# Editing an antibody Fv against a copper-translocating P-type ATPase

The target is a copper-translocating P-type ATPase from Saprospira, possibly a single domain of it.

Target sequence: MKKLVFKTSLQCANCQAKVQDELNAIPGLNWRLDLADADKKLYAEGDDIKAEKIIETIEDYGFDIELIDEE

Starting Fv, with heavy (HC) and light (LC) chains each numbered sequentially: VH: QVQLVESGGGLVQPGGSLRLSCAASGLTLSKGNVNWVRQAPGKGLEWVSVIFRRGRTEYADSVKGRFTISRHNSKNTLYLEMNSLRPEDTAVYYCARELDPGGGIAVVWGQGTTVTVSS VL: DIQLTQSPSSLSASVGDRVTITCQASQDVKRWLNWYQQKPGKAPKLLIYDVTKLETGVPSRFSASGSGTDFTFTISSLQPEDIATYYCQHLRSYTNPGWTFGGGTKVEIK

Folding the sequences together gives this model.
């Protein structure tokens, strides 16, 4: 089980809606966006998930993202 | 402050080639997605191509195989190489850079450069 | 591919009139929809992004609403400087990474 935490620019539920279909299409990814957090943290879990794919997905949609923690 | 300036347009014969440039100031092009959009005389806006922040490219079907978008990061400049030009490629070409001001995606536009393809 | 159908293609109205333009998408665009004003010889100017959010410096007489596939752009009281062509735009979705524009609506003063 790999666990990743990202800081994002996804400011609101509407921003989440814009990217959620693409994130849901990533095999094996379980994710959650904490909109109450100042950093708008995206939490990701899965056995074979890759930070690079998650970053590419968010950046291709025009938002900022940065890996800030991994386990 | 933020400015996108297109150049390289001109008159070219069908089958010819041109390279357009879009020089940016006041922002770093490689930190966001950058697009080419064109507008034929008296017509609407037509998306041409994007280069994504990480370098992936996409093209409208009408230009695939003929046009190549690229970005030179140290020059802060976007390019569009256009080959096998056709009369229907005649247009004003704009570069347009996506911005994230929070809560959605805004767009900054250049003023355009004109390409005329005629014999 | 996503298609945007704008209506009407042109209209004439008097100063002070309420002007309404519609944009219909061929599929759900997930709030990836912006509105632009373009005056002759000028680049498009962003007015509204994320369906309803006014860009900085845009007058409050401009507004928009909608969801899913049906979107509406409104000028509450038409001013002479609002003579322009207006475009809706879809930026991207899961199935379509490219931009799509509506056909435009030319607004004139009677």
């Amino acid at each position: 089980m790999k666990k990743l935490v990202f800081k994002t620019s996804l400011q609101c539920a509407n921003c989440q809606a814009k990217v959620q279909d693409e994130l849901n299409a990533i095999p094996g990814l379980n994710w959650r966006l904490d909109l109450a957090d100042a950093d708008k943290k995206l939490y990701a879990e899965g056995d074979d998930i890759k930070a690079e794919k998650i970053i590419e997905t968010i950046e291709d949609y025009g938002f900022d993202i940065e890996l800030i923690d991994e386990e | 402050q933020v400015q996108l300036v297109e150049s390289g347009g001109g008159l070219v014969q069908p089958g010819g080639s041109l390279r357009l440039s879009c020089a940016a100031s006041g922002l770093t092009l490689s930190k966001g997605n950058v697009n080419w959009v064109r507008q034929a005389p008296g017509k609407g806006l037509e998306w041409v191509s994007v280069i994504f922040r990480r370098g992936r490219t996409e093209y409208a079907d009408s230009v695939k195989g003929r046009f190549t978008i690229s970005r030179h990061n140290s020059k802060n400049t976007l390019y569009l190489e256009m080959n096998s030009l056709r009369p229907e490629d005649t247009a004003v070409y704009y570069c347009a850079r996506e911005l994230d001001p929070g809560g959605g995606i805004a767009v900054v536009w250049g003023q355009g450069t004109t390409v005329t393809v005629s014999s | 591919d996503i298609q945007l159908t704008q209506s009407p293609s042109s209209l004439s109205a008097s100063v002070g009139d309420r002007v309404t333009i519609t944009c219909q998408a061929s599929q759900d665009v997930k709030r990836w929809l912006n509105w632009y004003q373009q005056k002759p010889g000028k680049a498009p100017k962003l007015l509204i992004y994320d369906v309803t959010k006014l860009e900085t410096g845009v007058p409050s007489r401009f507004s928009a609403s909608g969801s899913g596939t049906d979107f509406t752009f409104t000028i509450s009281s038409l001013q002479p400087e609002d003579i322009a062509t207006y475009y809706c735009q879809h930026l991207r979705s899961y199935t379509n990474p490219g931009w799509t524009f509506g056909g435009g609506t030319k607004v004139e003063i009677k």

All structures and outcomes here are computed predictions, and none has been tested at the bench.

## Mutant 1: HC F52L

The HC F52L variant should bind less tightly than the template, meaning the best design so far, which for now is the starting Fv. In CDR-H2, HC F52 rests against target D60. With leucine, the model cannot place the binder reliably, so the new contacts are unknown. A flat ring may cover this helical surface better than a smaller, branched side chain. The template stays.

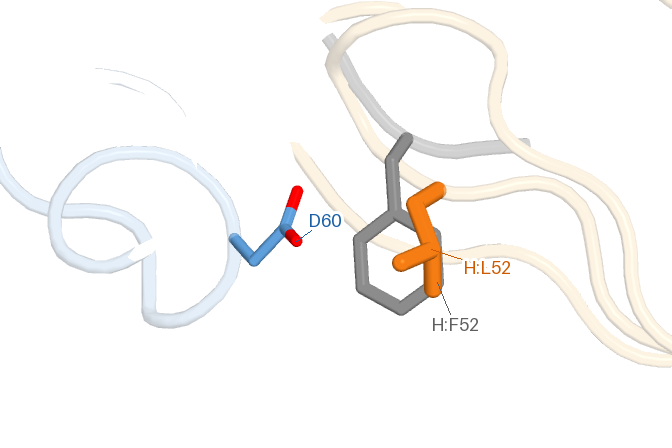
HC F52L beside target D60, with the old side chain in gray, the new one in orange and target residues in blue. Only one of the repeated predictions is pictured each time, with dashes for its possible hydrogen bonds; the discussion ignores those that don't recur across predictions.

## Mutant 2: HC F52L + HC D100W

Assuming the binder acquires HC F52L + HC D100W, the complex is predicted to be less stable. In CDR-H3, HC D100 hydrogen-bonds to target S9 and lies against F63, close to the like charge of D64. The mutant has no dependable pose and is dropped. Since HC F52L is unfavorable alone, all we learn about tryptophan is that it does not rescue that edit.

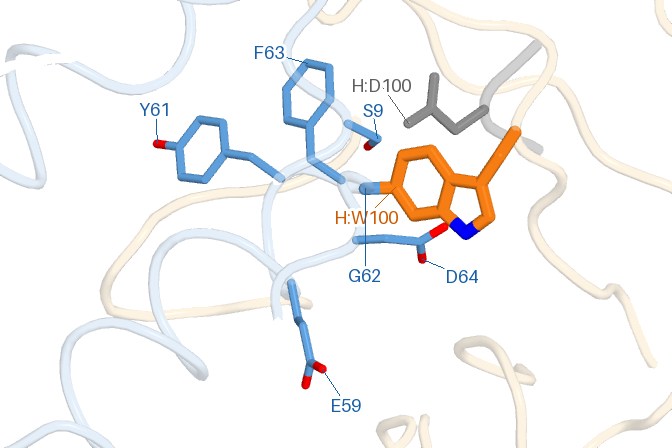
HC D100W with target S9, E59, Y61, G62, F63 and D64.

## Mutant 3: LC S93L

LC S93L leaves the Fv an equally good binder in the model. LC S93, in CDR-L3, hydrogen-bonds through its backbone to target Y61, while leucine only grazes that residue. Neither the bond nor the extra bulk seems to matter much, and serine stays.

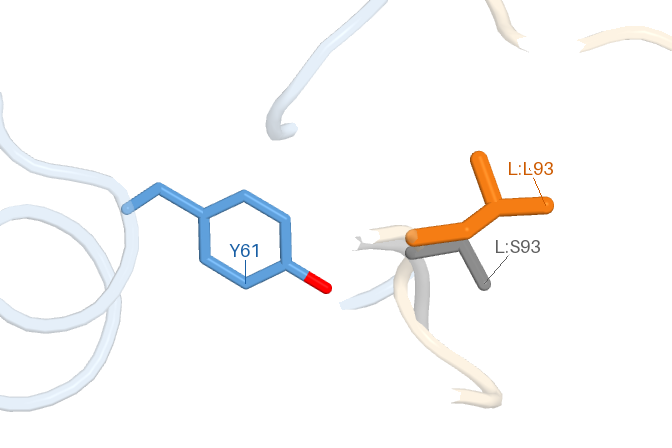
LC S93L next to target Y61.

## Mutant 4: HC G104L

Engineered into the template, HC G104L is expected to preserve binding. This CDR-H3 glycine just brushes target C15 and K18. Leucine also reaches C12 and F63, and HC D100 gains a hydrogen bond to the backbone of target D64. The leucine's contacts are all glancing, so it probably buries too little surface to help. It is not kept.

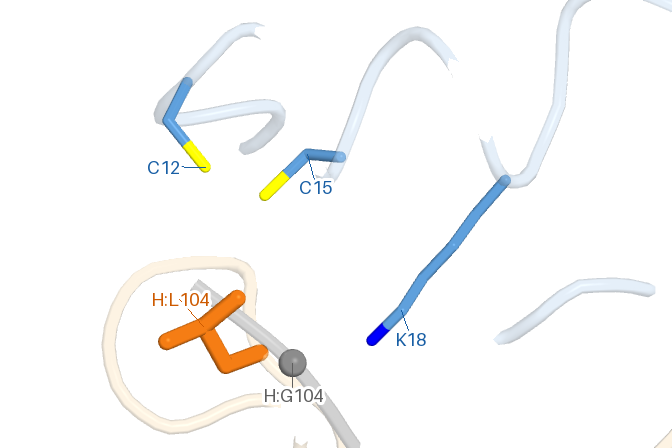
HC G104L with target C12, C15 and K18.

## Mutant 5: LC D50K

The LC D50K change is predicted to hurt binding. LC D50, in CDR-L2, forms a salt bridge with target K18. Lysine yields no trustworthy pose, but reversing the charge would plausibly turn that attraction into repulsion. Aspartate stays.

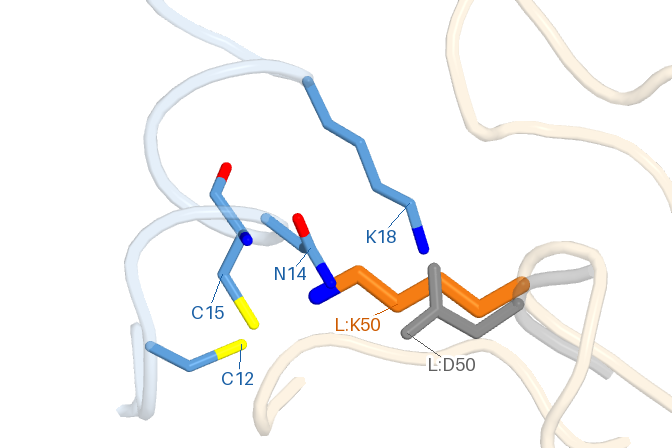
LC D50K laid onto the template's pose, with target C12, N14, C15 and K18.

## Mutant 6: HC R54K

Variant HC R54K is computed to be affinity-preserving. The CDR-H2 arginine lies against target E56 and pairs with E59. With lysine the pose shifts, and the new side chain rests on E59 and pairs with D64.

HC R53 loses its contacts with E59, and HC D100 trades its bond to S9 for a salt bridge with K18. HC R56 and HC I105 pick up packing on target E56 and Y61, respectively. This acidic patch seems to offer a positive side chain alternative partners. The template is unchanged.

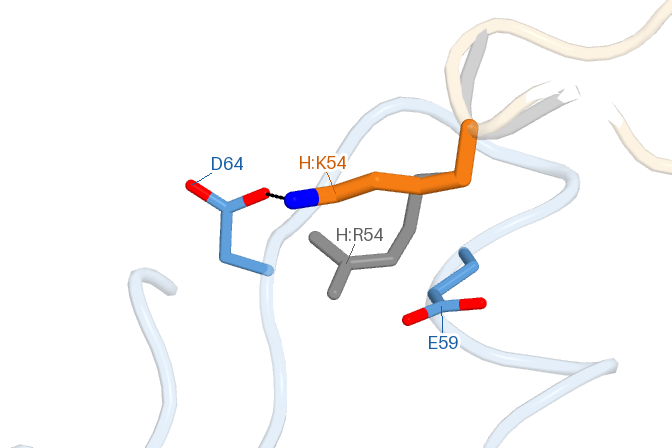
HC R54K with target E59 and D64, the old binder laid onto the new pose.

## Mutant 7: LC K30Y

The LC K30Y variant should bind less tightly than the template. In CDR-L1, LC K30 makes a salt bridge with target D21. The mutant's placement is uncertain, but a neutral tyrosine cannot supply that charge pair, which is the likely cost. Lysine stays.

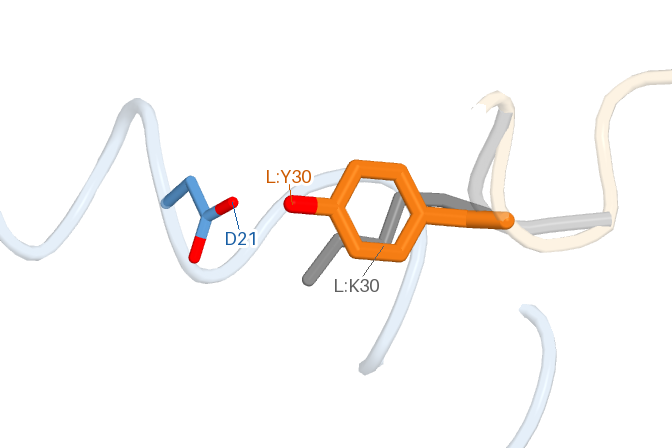
LC K30Y laid onto the template's pose, near target D21.

## Mutant 8: HC D100Y

With HC D100Y, the complex is predicted to be more stable. Tyrosine gives up aspartate's contacts with target S9 and F63 and settles on G62. It also removes a negative charge near D64. Glycine leaves the target's loop backbone exposed, which may suit a flat ring.

New hydrogen bonds link HC R53 to the backbone of target E59, LC R92 to the backbone of D60, and the HC G103 backbone to K18. Meanwhile, HC R53 loses its salt bridge with E59, and HC I105 comes off G62 and F63. This mutant becomes the template.

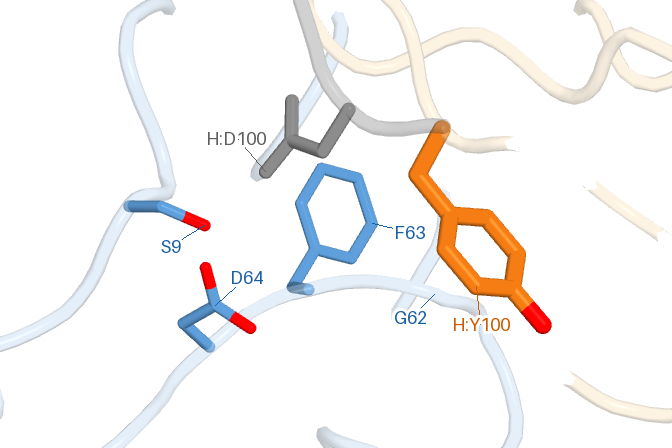
HC D100Y with target S9, G62, F63 and D64.

## Mutant 9: HC Y100L

HC Y100L leaves the Fv a weaker binder, by prediction. Leucine keeps tyrosine's contact with target G62 and adds F63, but HC R53 loses its hydrogen bond to the E59 backbone. Both side chains are neutral, so removing the original charge is probably only part of tyrosine's advantage. Shape seems to count too, and tyrosine stays.

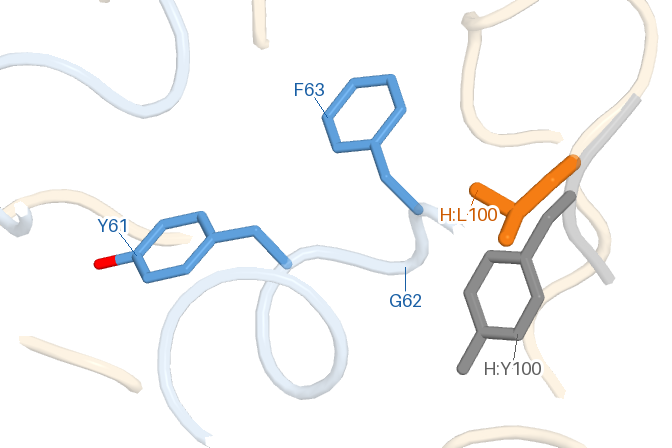
HC Y100L with target Y61, G62 and F63.

## Mutant 10: HC R53N + HC Y100D

Engineered into the template, HC R53N + HC Y100D is expected to loosen binding greatly. HC R53, in CDR-H2, lies along target E59, hydrogen-bonds to the backbones of E59 and F63, and pairs with D64. Asparagine lacks its reach and charge, while HC Y100D undoes the earlier gain.

No reliable pose emerges. Both edits could weaken the hold around target D64, but the cost of losing arginine is not isolated. Neither is kept.

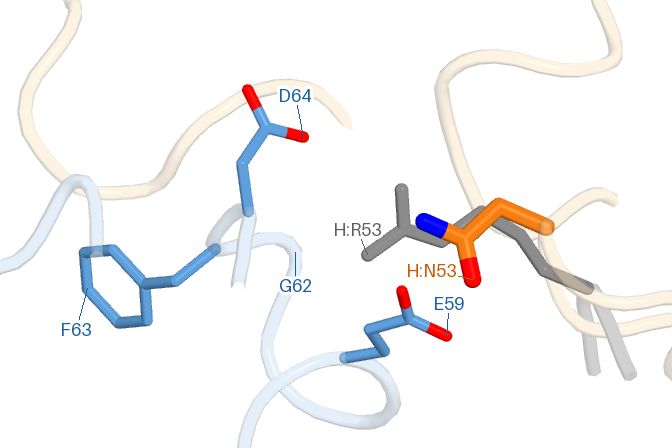
HC R53N with target E59, G62, F63 and D64.

## Mutant 11: HC Y100H

The HC Y100H change is predicted to be neutral for binding. Histidine sits on target G62 as tyrosine does. HC R53 swaps its hydrogen bonds to the E59 and F63 backbones for a salt bridge with E59. Since histidine matches tyrosine while leucine and aspartate fall short, a flat ring looks like the useful feature. The template keeps tyrosine.

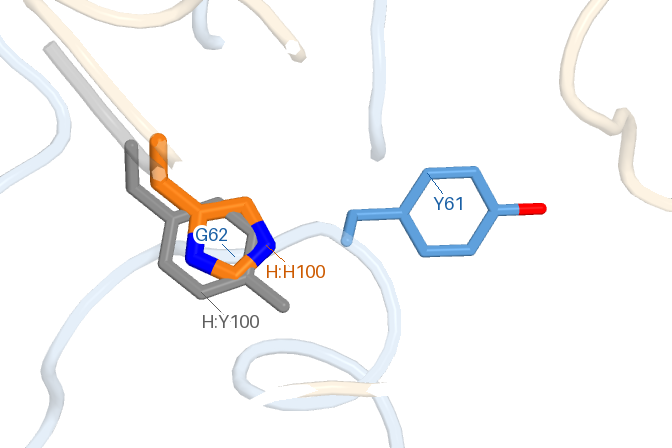
HC Y100H with target Y61 and G62.

## Mutant 12: LC Y94L

Variant LC Y94L is computed to be affinity-enhancing. In CDR-L3, LC Y94 leans on target E22 and A25 and hydrogen-bonds through its backbone to E22 and Y61. Leucine keeps the packing without those bonds, and LC K30 gains a salt bridge with E22. A compact hydrophobic side chain may fit this helix face more comfortably. The edit joins the template.

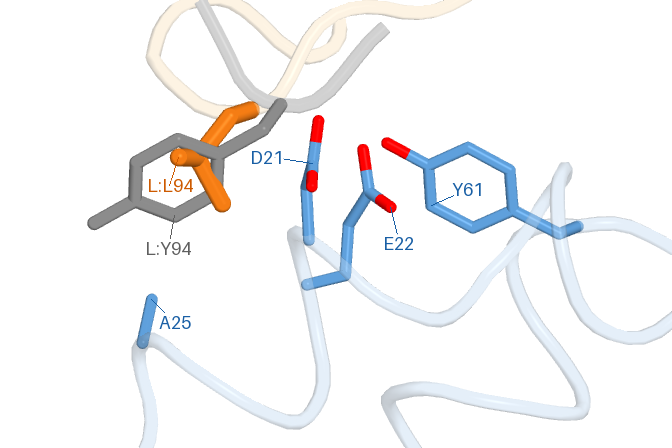
LC Y94L with target D21, E22, A25 and Y61.

## Mutant 13: LC R31D

The LC R31D variant should bind about as well as the template. LC R31, in CDR-L1, has no persistent target contact at this stage, and aspartate only skims N14 and K18. The LC L94 backbone gains a hydrogen bond to target E22, while LC K30 loses its salt bridge there. Tolerance of a charge reversal suggests a peripheral position. Arginine stays.

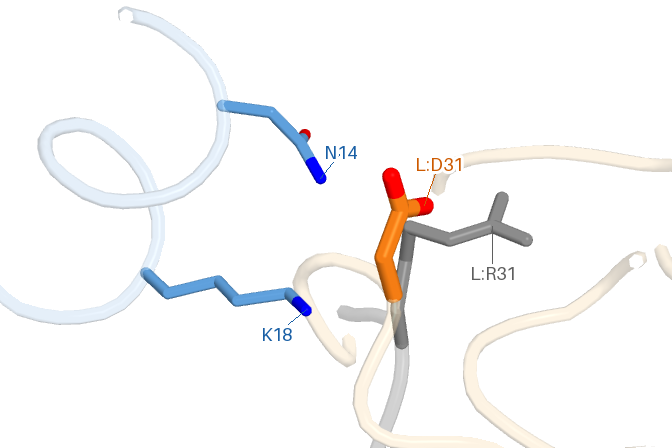
LC R31D near target N14 and K18.

## Mutant 14: HC G102D + LC W32L

Once the binder acquires HC G102D + LC W32L, the complex is predicted to be far more stable. In CDR-H3, HC G102 grazes target K18, and its replacement makes no lasting contact. In CDR-L1, leucine packs against target K18 and Y61, just as tryptophan does.

LC K30, R31 and L94 gain packing on target A17, N14 and D21, respectively. HC R54 loses touch with I55, and LC K30 no longer pairs with E22. A smaller side chain may let the light chain settle against the helix, or aspartate may act through loop shape or long-range attraction to K18. Neither edit is tried alone, so the credit cannot be assigned. Both enter the template.

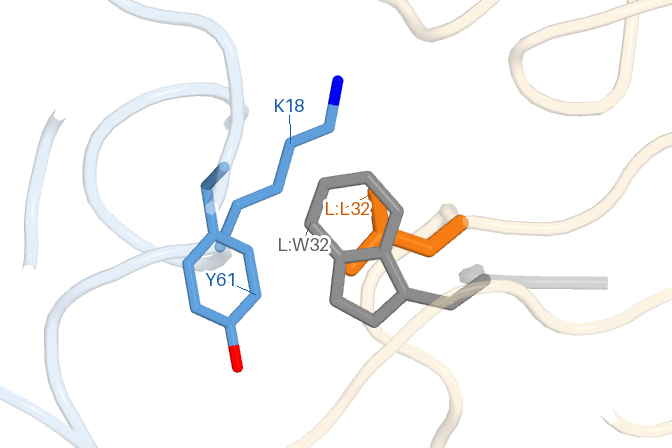
LC W32L with target K18 and Y61.

## Mutant 15: LC S93A

LC S93A leaves an equally good binder, according to the model. Serine and alanine both make only faint contact with target E22 and Y61. Together with the earlier leucine result, this suggests the side chain contributes little. Serine stays.

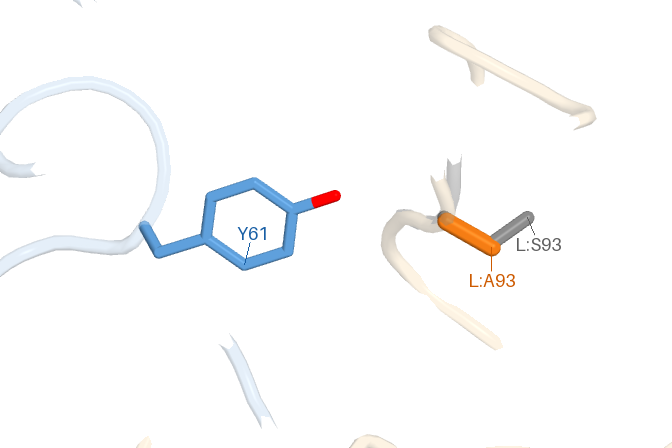
LC S93A next to target Y61.

## Mutant 16: LC R92G

Introduced into the template, LC R92G is expected to loosen binding sharply. This CDR-L3 arginine lies against target Y61 and hydrogen-bonds to the D60 backbone, whereas glycine hardly reaches Y61. LC L94 also comes off target D21, and new packing of HC R53 on G62 does not compensate. The long side chain probably anchors the loop at the end of the target's helix, and glycine may add unhelpful flexibility. Arginine stays.

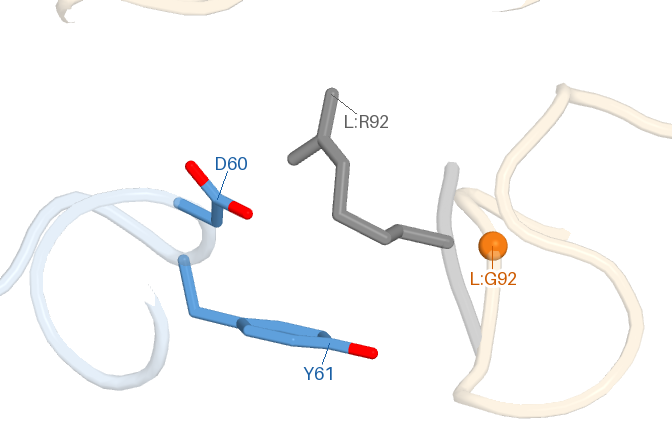
LC R92G with target D60 and Y61.

## Mutant 17: HC R54F + LC K30L

The HC R54F + LC K30L change is predicted to hurt binding badly. HC F54 rests on target E56 but cannot replace arginine's salt bridge with E59. LC L30 only brushes target A17 and K18, giving up lysine's packing on A17 and salt bridge with D21. HC R53 also loses its hydrogen bond to the F63 backbone.

The edits' shares are unknown, but lost charge pairing fits both the tolerated HC R54K and the unfavorable LC K30Y. Neither edit is kept.

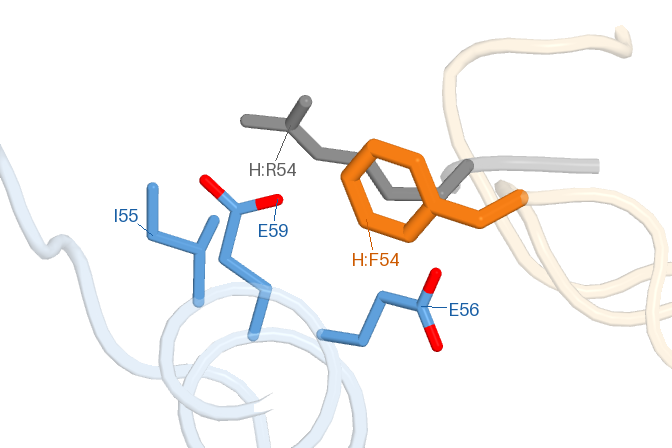
HC R54F with target I55, E56 and E59.

## What this target wants

The best design is mutant 14, which carries HC D100Y + HC G102D + LC W32L + LC Y94L. It has a confidently modelled interface and is predicted to bind far better than the starting Fv.

Final sequence: VH: QVQLVESGGGLVQPGGSLRLSCAASGLTLSKGNVNWVRQAPGKGLEWVSVIFRRGRTEYADSVKGRFTISRHNSKNTLYLEMNSLRPEDTAVYYCARELYPDGGIAVVWGQGTTVTVSS VL: DIQLTQSPSSLSASVGDRVTITCQASQDVKRLLNWYQQKPGKAPKLLIYDVTKLETGVPSRFSASGSGTDFTFTISSLQPEDIATYYCQHLRSLTNPGWTFGGGTKVEIK

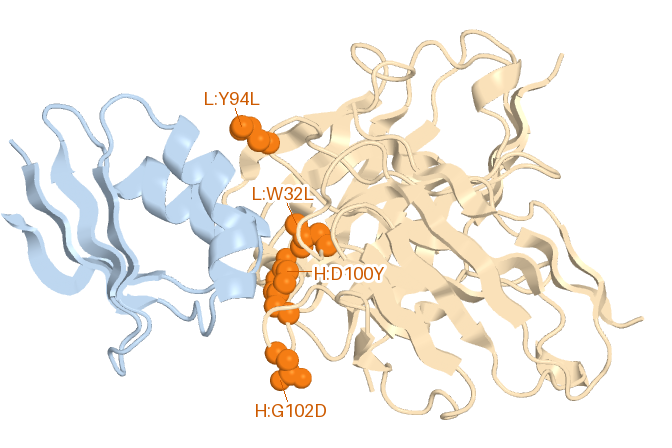
The final complex, with the target in pale blue, the binder in pale orange and side chains that differ from the start as orange spheres.

The predictions favor positive side chains facing the target's acidic residues. HC R53, R54 and R56 meet target E56, E59, D60 and D64, with lysine also acceptable at HC 54, and LC K30 meets D21. Target K18 calls for the opposite charge, supplied by LC D50.

Around target D60, Y61 and G62, they favor phenylalanine at HC 52, tyrosine or histidine at HC 100, and arginine at LC 92. Along the helix running through K18 and A25, they favor leucine at LC 94, and LC L32 together with HC D102. LC 31, LC 93 and HC 104 tolerate the edits tried but gain nothing from them.

The predictions argue against breaking the charge pairs with target K18 and D21, putting an acid at HC 100 near D64, replacing the rings at HC 52 or HC 100 with leucine, and removing the side chain of LC R92.